# Tuning an antibody Fv against a STAS domain

The target, a STAS domain-containing protein from Actinomycetes: MSFAVTALPAIAGHRWVCVEGTVDASTAGDVRSVLDGALRPPTRRLTIDLSRARVTDPAGRRCLADMTARAEALGIETSVVDPGRSLPGHAVATPPEPAAASAELALA

The starting antibody Fv: VH: QVQLQQSGPELVRPGVSVKISCKGSGHTFDDYVVHWVRQSHVKSLEWIGVIDTEFDITNYNQRFKGKATMTVDKSSSTAYLELARLTSEDSAIYYCSRKPTRFEDYEQYWGQGTTLTVSS VL: DIMLTQSPLSLPVSLGDQASISCRSSQGLLSSNGNEFLEWYLQKPGQSPKLLIYKASNRASGVPDRFSGSGSGTDFILKISRVEAEDLGVYYCFQTYGQPKTFGGGTKLEIK

Folding the sequences together gives this model.
Amino acid sequence: MSFAVTALPAIAGHRWVCVEGTVDASTAGDVRSVLDGALRPPTRRLTIDLSRARVTDPAGRRCLADMTARAEALGIETSVVDPGRSLPGHAVATPPEPAAASAELALA
Amino acid sequence: QVQLQQSGPELVRPGVSVKISCKGSGHTFDDYVVHWVRQSHVKSLEWIGVIDTEFDITNYNQRFKGKATMTVDKSSSTAYLELARLTSEDSAIYYCSRKPTRFEDYEQYWGQGTTLTVSS
Amino acid sequence: DIMLTQSPLSLPVSLGDQASISCRSSQGLLSSNGNEFLEWYLQKPGQSPKLLIYKASNRASGVPDRFSGSGSGTDFILKISRVEAEDLGVYYCFQTYGQPKTFGGGTKLEIK
Repeated sequence: MSFAVTALPAIAGHRWVCVEGTVDASTAGDVRSVLDGALRPPTRRLTIDLSRARVTDPAGRRCLADMTARAEALGIETSVVDPGRSLPGHAVATPPEPAAASAELALA
Repeated sequence: QVQLQQSGPELVRPGVSVKISCKGSGHTFDDYVVHWVRQSHVKSLEWIGVIDTEFDITNYNQRFKGKATMTVDKSSSTAYLELARLTSEDSAIYYCSRKPTRFEDYEQYWGQGTTLTVSS
Repeated sequence: DIMLTQSPLSLPVSLGDQASISCRSSQGLLSSNGNEFLEWYLQKPGQSPKLLIYKASNRASGVPDRFSGSGSGTDFILKISRVEAEDLGVYYCFQTYGQPKTFGGGTKLEIK
């Protein structure tokens, strides 16, 4: 499984960062590097999308938790799409709609 | 023990610039942000901006862009707020505050304030 | 800018009274993560502000349990269950949801 972290251009001050693959001690540096860049102006709102990521390693969870805390400390409104509930201390975002999962079961 | 010591009061003429310092002591130099806030009896508390000390990332209140410049000197553990082209509307008490960037760390430290008086 | 409107502007109390201070935001402060980005500060005369409450309802370290914050969306309340002399001063709410970050106008808690 390949690992990727991508910051999209800011649109109206909103920047989206997509993480794919496993976030652990070996990949946390790449995540931090992209997020550090994503925190720069004109970013006013940041969304970190973990929907295609696995964050089971404690080092990976700490990295993401510290980076979201850093964004908040910089006055950047943060949102995390985290269906796996991998980040401690953050309130859970609305889970992905179950209808998509039900539709897949119906096709089976 | 963390202590923030701000530079002393300033009495200046309109049109000049001033640079206020905020020196930290009693702690290891860690990742943190420095907020600058001013207080006047007309507008009460106003947030000026925040600077990240590790990477010099800044986020300014738009109303203070062009007026305020935030910098950090890591070697002396000192944050600076420079205010340009001062007018009487800039007379206020200026505070610095440190907030850590680590998860679940909400300790805040505040400087004692620096009074700026701009008089013609 | 997000405007925070505090009420009352002045709150005279007797020691031992309960006090309630309201902060109303011009827009919601709830993040998609379920965090309310509102803080409460106390500024005593001649001192810098001190953080009392973060994320609407969490007491900062060293803050007595007679202080409690509540509310969500646009309406927030700070309660002091039994006012003590050390609680006197000006209370400010502060939002960190939007840009710029903004303070309320303050509520002065004072003795009748």

The site spans helical target residues, including D36, L39, D66, R70, E72 and L74, a strand running from E77 to S79, and neighboring loops. Binder residues are marked VH or VL, numbered sequentially along each chain; unmarked residues are the target's.

All structures and binding effects here come from prediction, and none from laboratory measurement. Each mutant is built on and compared with the incumbent, the best design so far.

## 1. What does VH D52->G/F55->M/F103->L do?

It brings a large predicted loss. In the incumbent, VH D52 forms a salt bridge with R70, VH F55 packs against R32, D36 and R70, and VH F103 against A65, P88 and G89. The mutant cannot be placed reliably, but losing both the acid and the ring beside R70 is a plausible cause.

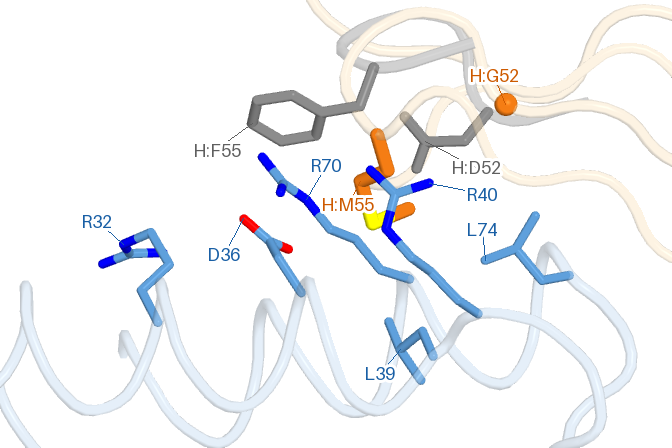
VH F55->M/D52->G near D36, R70 and L74, with old side chains gray, new ones orange and target residues blue throughout. Dashes in these pictures mark polar contacts in a single prediction; the text follows the consensus of the predictions, so the two can differ.

## 2. How does VH F103->M/VL N35->E fare?

It ranks lower, with an uncertain pose. Methionine replaces the CDR-H3 ring lying against A65, P88 and G89. VL N35 only grazes E72, but a glutamate there might repel it.

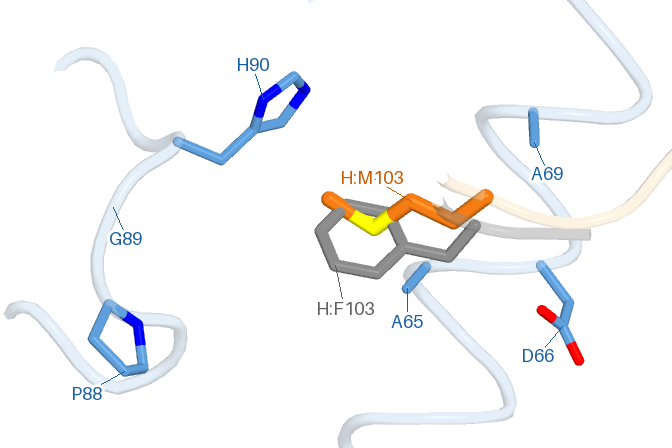
VH F103->M near A65, P88 and G89.

## 3. What about VH F103->V/VL N33->R/F37->W?

This is computed to be unfavorable. VL F37 rests against E72, while VL N33 skims T78 to V80. Larger residues could crowd both spots, though no dependable pose confirms it.

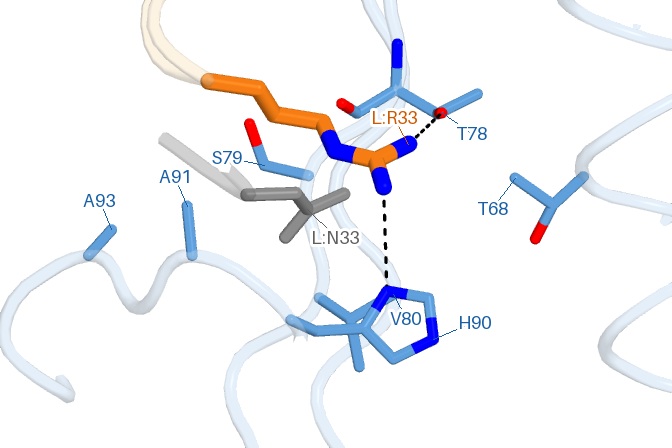
VL N33->R near T78, S79 and V80.

## 4. What follows from VH V33->W/VL S32->Y/G34->I?

The mutant ranks far lower and finds no settled position. VH V33 fits against A73 and L74, VL S32 hydrogen-bonds to S79, and VL G34 has no lasting contact. All three grow considerably, perhaps beyond the available room.

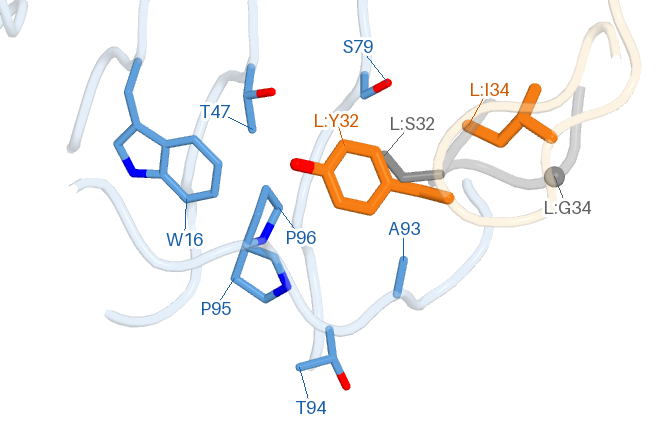
VL S32->Y/G34->I near S79, A93 and T94.

## 5. How does VH D31->I/R102->S/VL N33->L compare?

The result is a predicted loss. VH D31 makes no consistent contact, VH R102 brushes D66 and A69, and VL N33 skims the strand. These faint contacts do not explain the drop, and the new pose is unresolved.

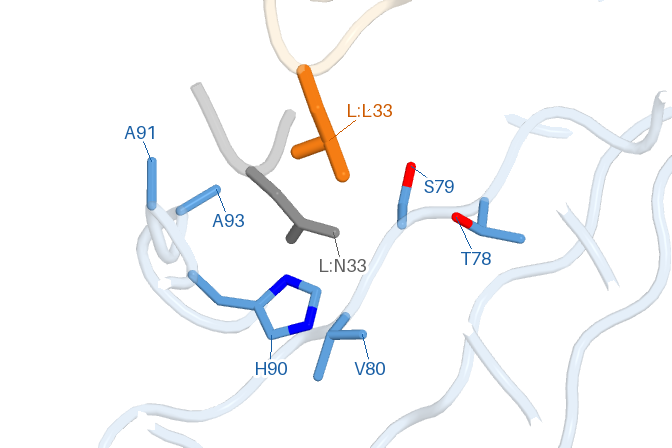
VL N33->L near T78, S79 and A91.

## 6. What happens with VH D52->F/T101->L?

It is computed to be strongly unfavorable, leaving no trustworthy pose. Both original residues touch R70. Their hydrophobic replacements cannot pair with its charge, so the missing VH D52 salt bridge is a likely contributor.

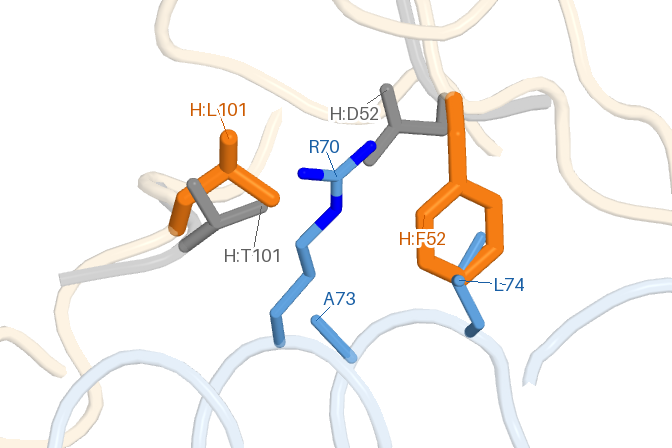
VH T101->L/D52->F overlaid on the earlier pose, near R70, A73 and L74.

## 7. Where does VH F103->S/VL N33->S rank?

It ranks about level, so the incumbent stays. VH S103 gives up packing on P88 and G89, but still touches A65 and hydrogen-bonds to D66. VL S33 merely grazes A91. The ring at VH 103 therefore seems dispensable.

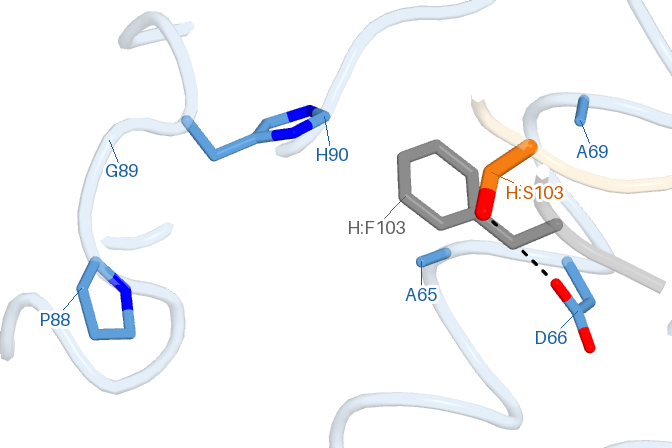
VH F103->S near A65, D66 and P88.

## 8. What does VH F55->I/N59->D/VL Y97->A change?

Predicted binding is essentially unchanged, and the incumbent remains. VH I55 keeps D36 but loses R32 and R70. The hydrogen bonds from VH N59 to the L74 backbone and from VL Y97 to E77 disappear. A new one between VH T101 and R70 may compensate.

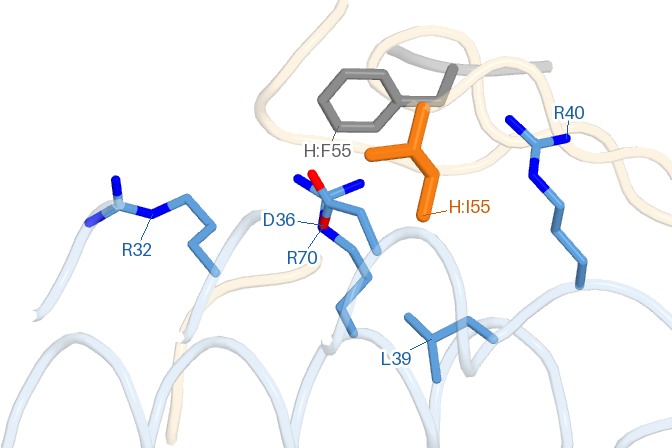
VH F55->I near R32, D36 and R70.

## 9. How does VH V50->S/F55->Y/F103->L perform?

A large predicted loss follows, with the placement in doubt. VH V50 packs against L74, a hydrophobic contact that serine would make poorly. The added hydroxyl near D36 and R70, or the leucine replacing the ring near A65, could also contribute.

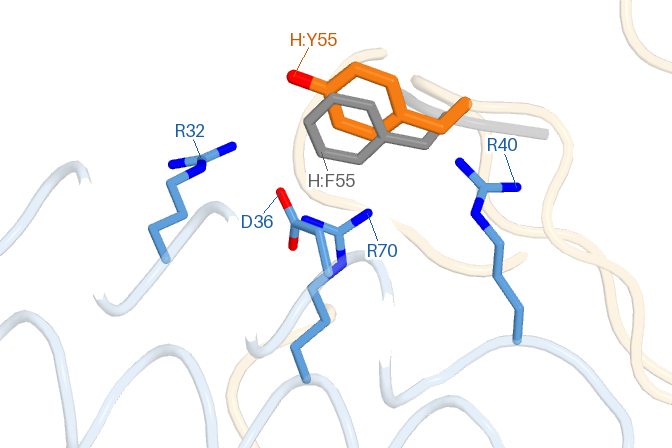
VH F55->Y overlaid on the earlier pose, near R32, D36 and R70.

## 10. What comes of VH I57->F/R102->G?

It ranks much lower and yields no convincing pose. VH I57 nestles among L39, R40 and L74, where a ring may not fit. Glycine at VH 102 removes a light touch on D66 and A69 and could loosen CDR-H3.

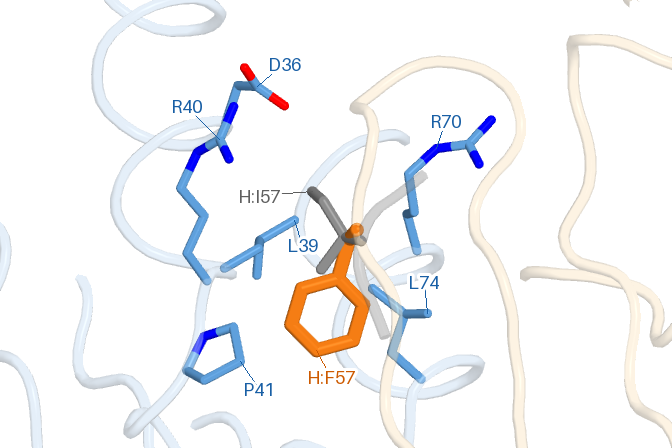
VH I57->F near L39, R40 and L74.

## 11. What is the effect of VH K99->S/VL K101->M?

This is a predicted gain, and the mutant becomes the incumbent. VH 99 has no stable target contact before or after. VL K101 grazes E72, A73 and G75, and methionine also reaches L74. An uncharged side chain may suit this largely nonpolar helix end, but such light contacts explain little.

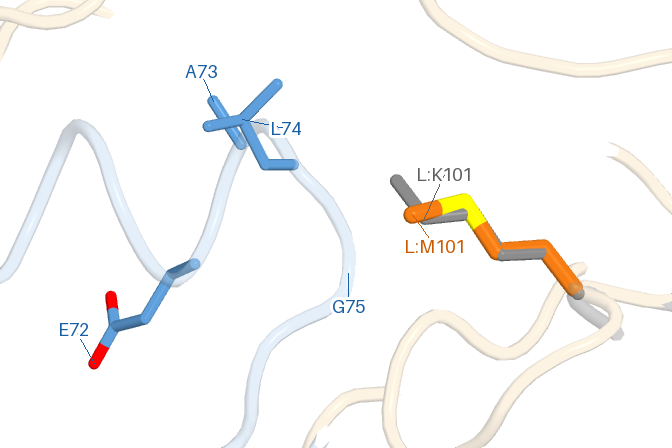
VL K101->M near A73, L74 and G75, with the old binder overlaid on the new pose.

## 12. How does VH F55->L/VL N33->S/Q99->Y turn out?

It is computed to be highly unfavorable. In this incumbent, VH F55 packs against D36 and R70, while VL N33 and VL Q99 hydrogen-bond to the backbones of T78 and G75. Disturbing both bonds may matter, but the mutant's pose is too uncertain to tell.

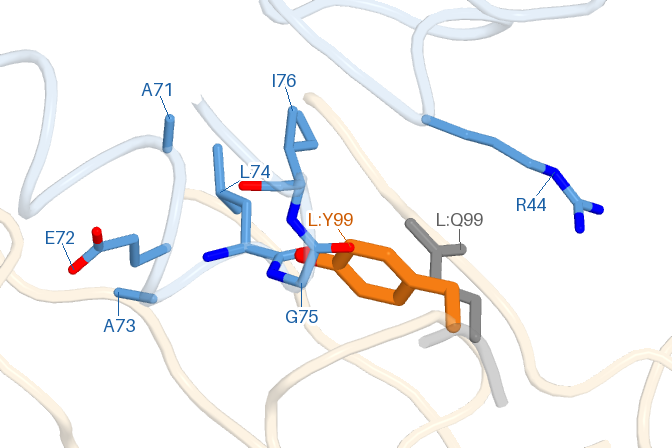
VL Q99->Y overlaid on the earlier pose, near R44, G75 and I76.

## 13. What about VH D52->N/T101->Y/VL K55->Y?

The predicted loss is large, and no clear pose emerges. Two salt bridges become impossible, VH D52 with R70 and VL K55 with E72, while a bulky ring replaces the threonine beside R70. Any of these could be responsible.

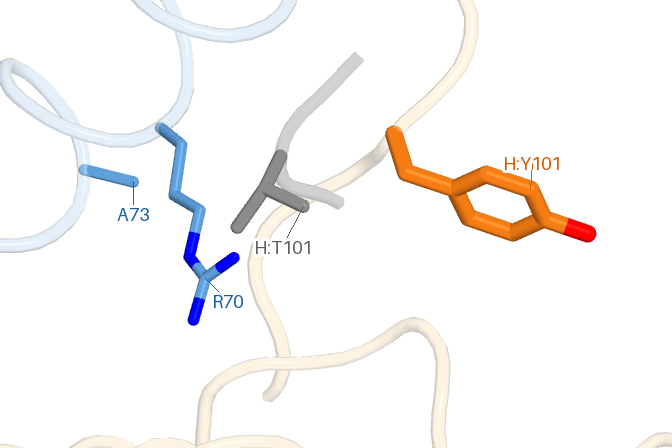
VH T101->Y overlaid on the earlier pose, near R70 and A73.

## 14. What does VH T101->I/VL F37->L/Q99->Y do?

It ranks higher and takes over as incumbent. VH I101 packs against A69 as well as R70, and VL L37 keeps the contact with E72. VL Y99 trades glutamine's hydrogen bond to G75 for packing against R44.

The pose shifts: VL S31 gains a hydrogen bond to E72, VL K55 loses its salt bridge, and VH F103 lets go of A65 and D66. The added packing may outweigh these losses, though no single mutation can be credited.

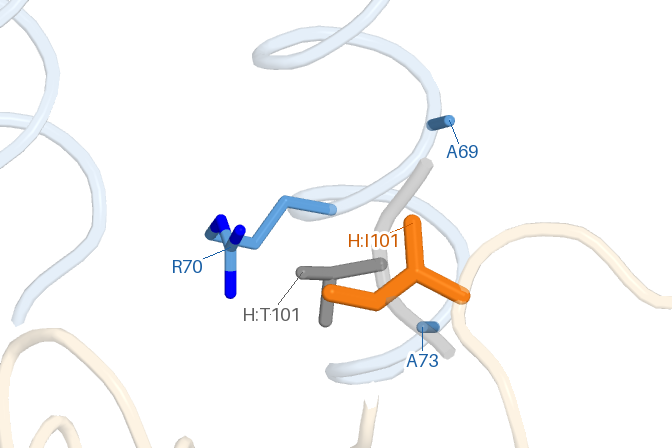
VH T101->I near A69, R70 and A73.

## 15. How does VH I51->W/N59->W/I101->Q fare?

It ranks far lower, without a reliable pose. VH I51 only brushes L74, and VH N59 hydrogen-bonds to that residue's backbone. Two tryptophans may overcrowd the area, while polar glutamine may replace isoleucine's packing on A69 and R70 poorly.

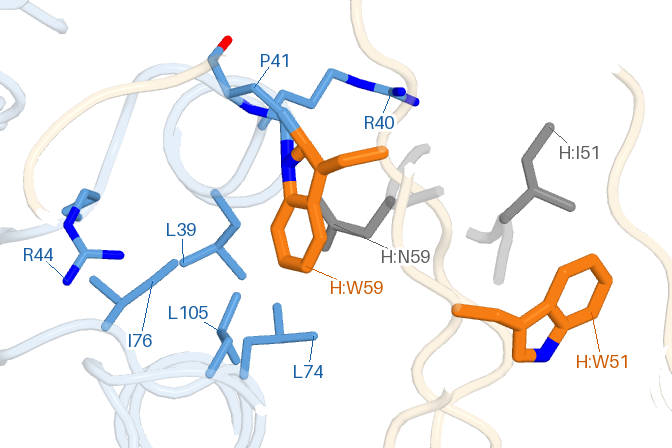
VH N59->W/I51->W near L39, L74 and I76.

## 16. What follows from VH D52->E/I57->K/VL N35->L?

This is computed to be very unfavorable, and the binder's position is unclear. Glutamate keeps the charge that pairs with R70 but lengthens its reach. Lysine brings positive charge to where VH I57 packs against L39, R40 and L74, possibly repelling R40. VL N35 had only a faint contact with E72.

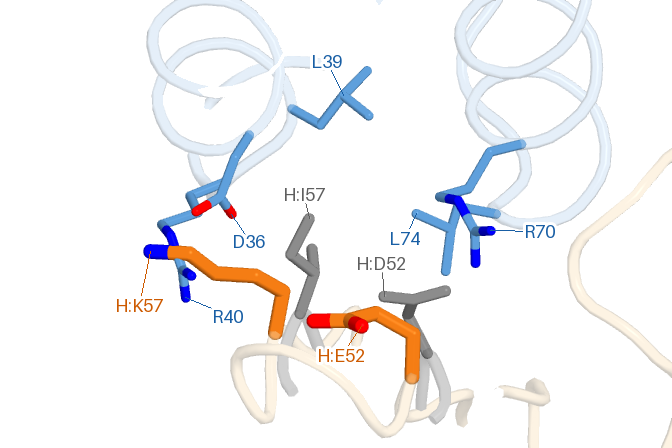
VH I57->K/D52->E overlaid on the earlier pose, near R40, R70 and L74.

## 17. What happens with VH F55->L/VL N33->S/Y97->W?

A predicted gain makes this the new incumbent. VH L55 keeps packing against D36 and R70 but loses a backbone hydrogen bond to R40. VL S33 turns a passing contact with E72 into a hydrogen bond, and VL W97 packs against E77 as tyrosine did.

Elsewhere, VH R102 gains a salt bridge with D66, VL S32 bonds to T78 and VL Y99 to the T43 backbone, while VH I57 releases L74. The new polar contacts may explain the gain. VH F55->L and VL N33->S also appear in mutant 12, so their effect seems to depend on the surrounding residues.

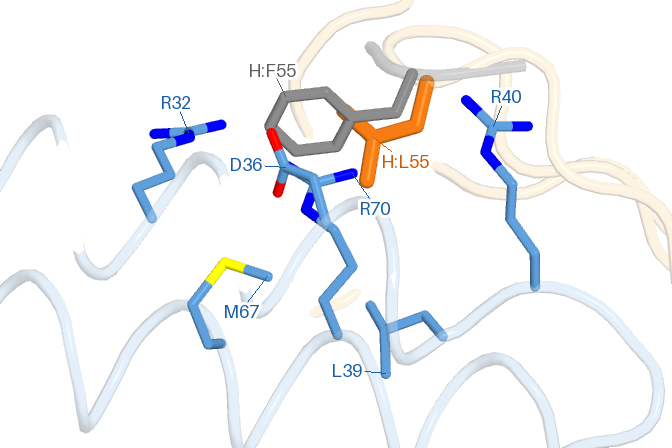
VH F55->L near D36, R40 and R70.

## The resulting design

The best design overall is mutant 17, which also carries the mutations of mutants 11 and 14: VH: QVQLQQSGPELVRPGVSVKISCKGSGHTFDDYVVHWVRQSHVKSLEWIGVIDTELDITNYNQRFKGKATMTVDKSSSTAYLELARLTSEDSAIYYCSRSPIRFEDYEQYWGQGTTLTVSS VL: DIMLTQSPLSLPVSLGDQASISCRSSQGLLSSSGNELLEWYLQKPGQSPKLLIYKASNRASGVPDRFSGSGSGTDFILKISRVEAEDLGVYYCFQTWGYPMTFGGGTKLEIK

It ranks far higher than the start in predicted binding, and its modelled interface is moderately confident.

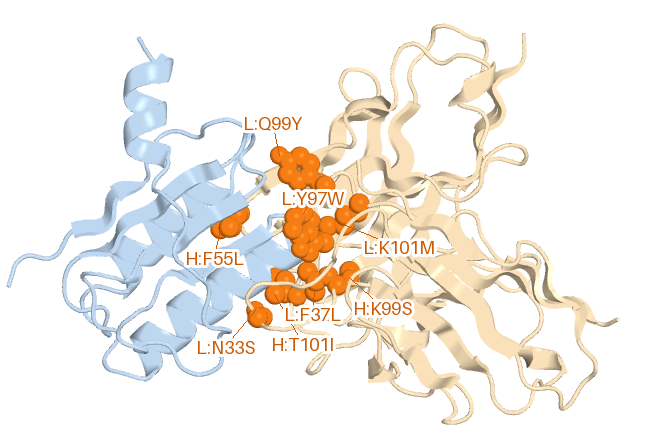
The whole final complex, with the target pale blue, the binder pale orange and changed side chains as orange spheres.

## What this target wants

The predictions favor surrounding R70 with acids and aliphatic side chains. VH D52 and VH E54 form salt bridges with it, while VH L55 and VH I101 pack against it. Every mutant replacing VH D52 shows a large predicted loss, although each carries other mutations too.

Around A73, L74 and L39, they favor small to medium hydrophobic residues: VH V33, VH V50, VH I57 and VL M101. VH N59 adds a hydrogen bond to the L74 backbone, and VH R102 supplies a positive partner for D66.

In CDR-L1, small hydroxyl side chains are favored, with VL S31 and VL S33 bonding to E72 and VL S32 to T78, while VL L37 packs against E72. Aromatic rings suit CDR-L3, where VL W97 meets E77 and VL Y99 meets T43 and R44.

The predictions argue against bulky rings at VH 33, 51, 52, 57, 59 and 101, and against positive charge beside R40. These warnings come from combined mutations, and the same substitution can belong to a predicted loss in one setting and a predicted gain in another.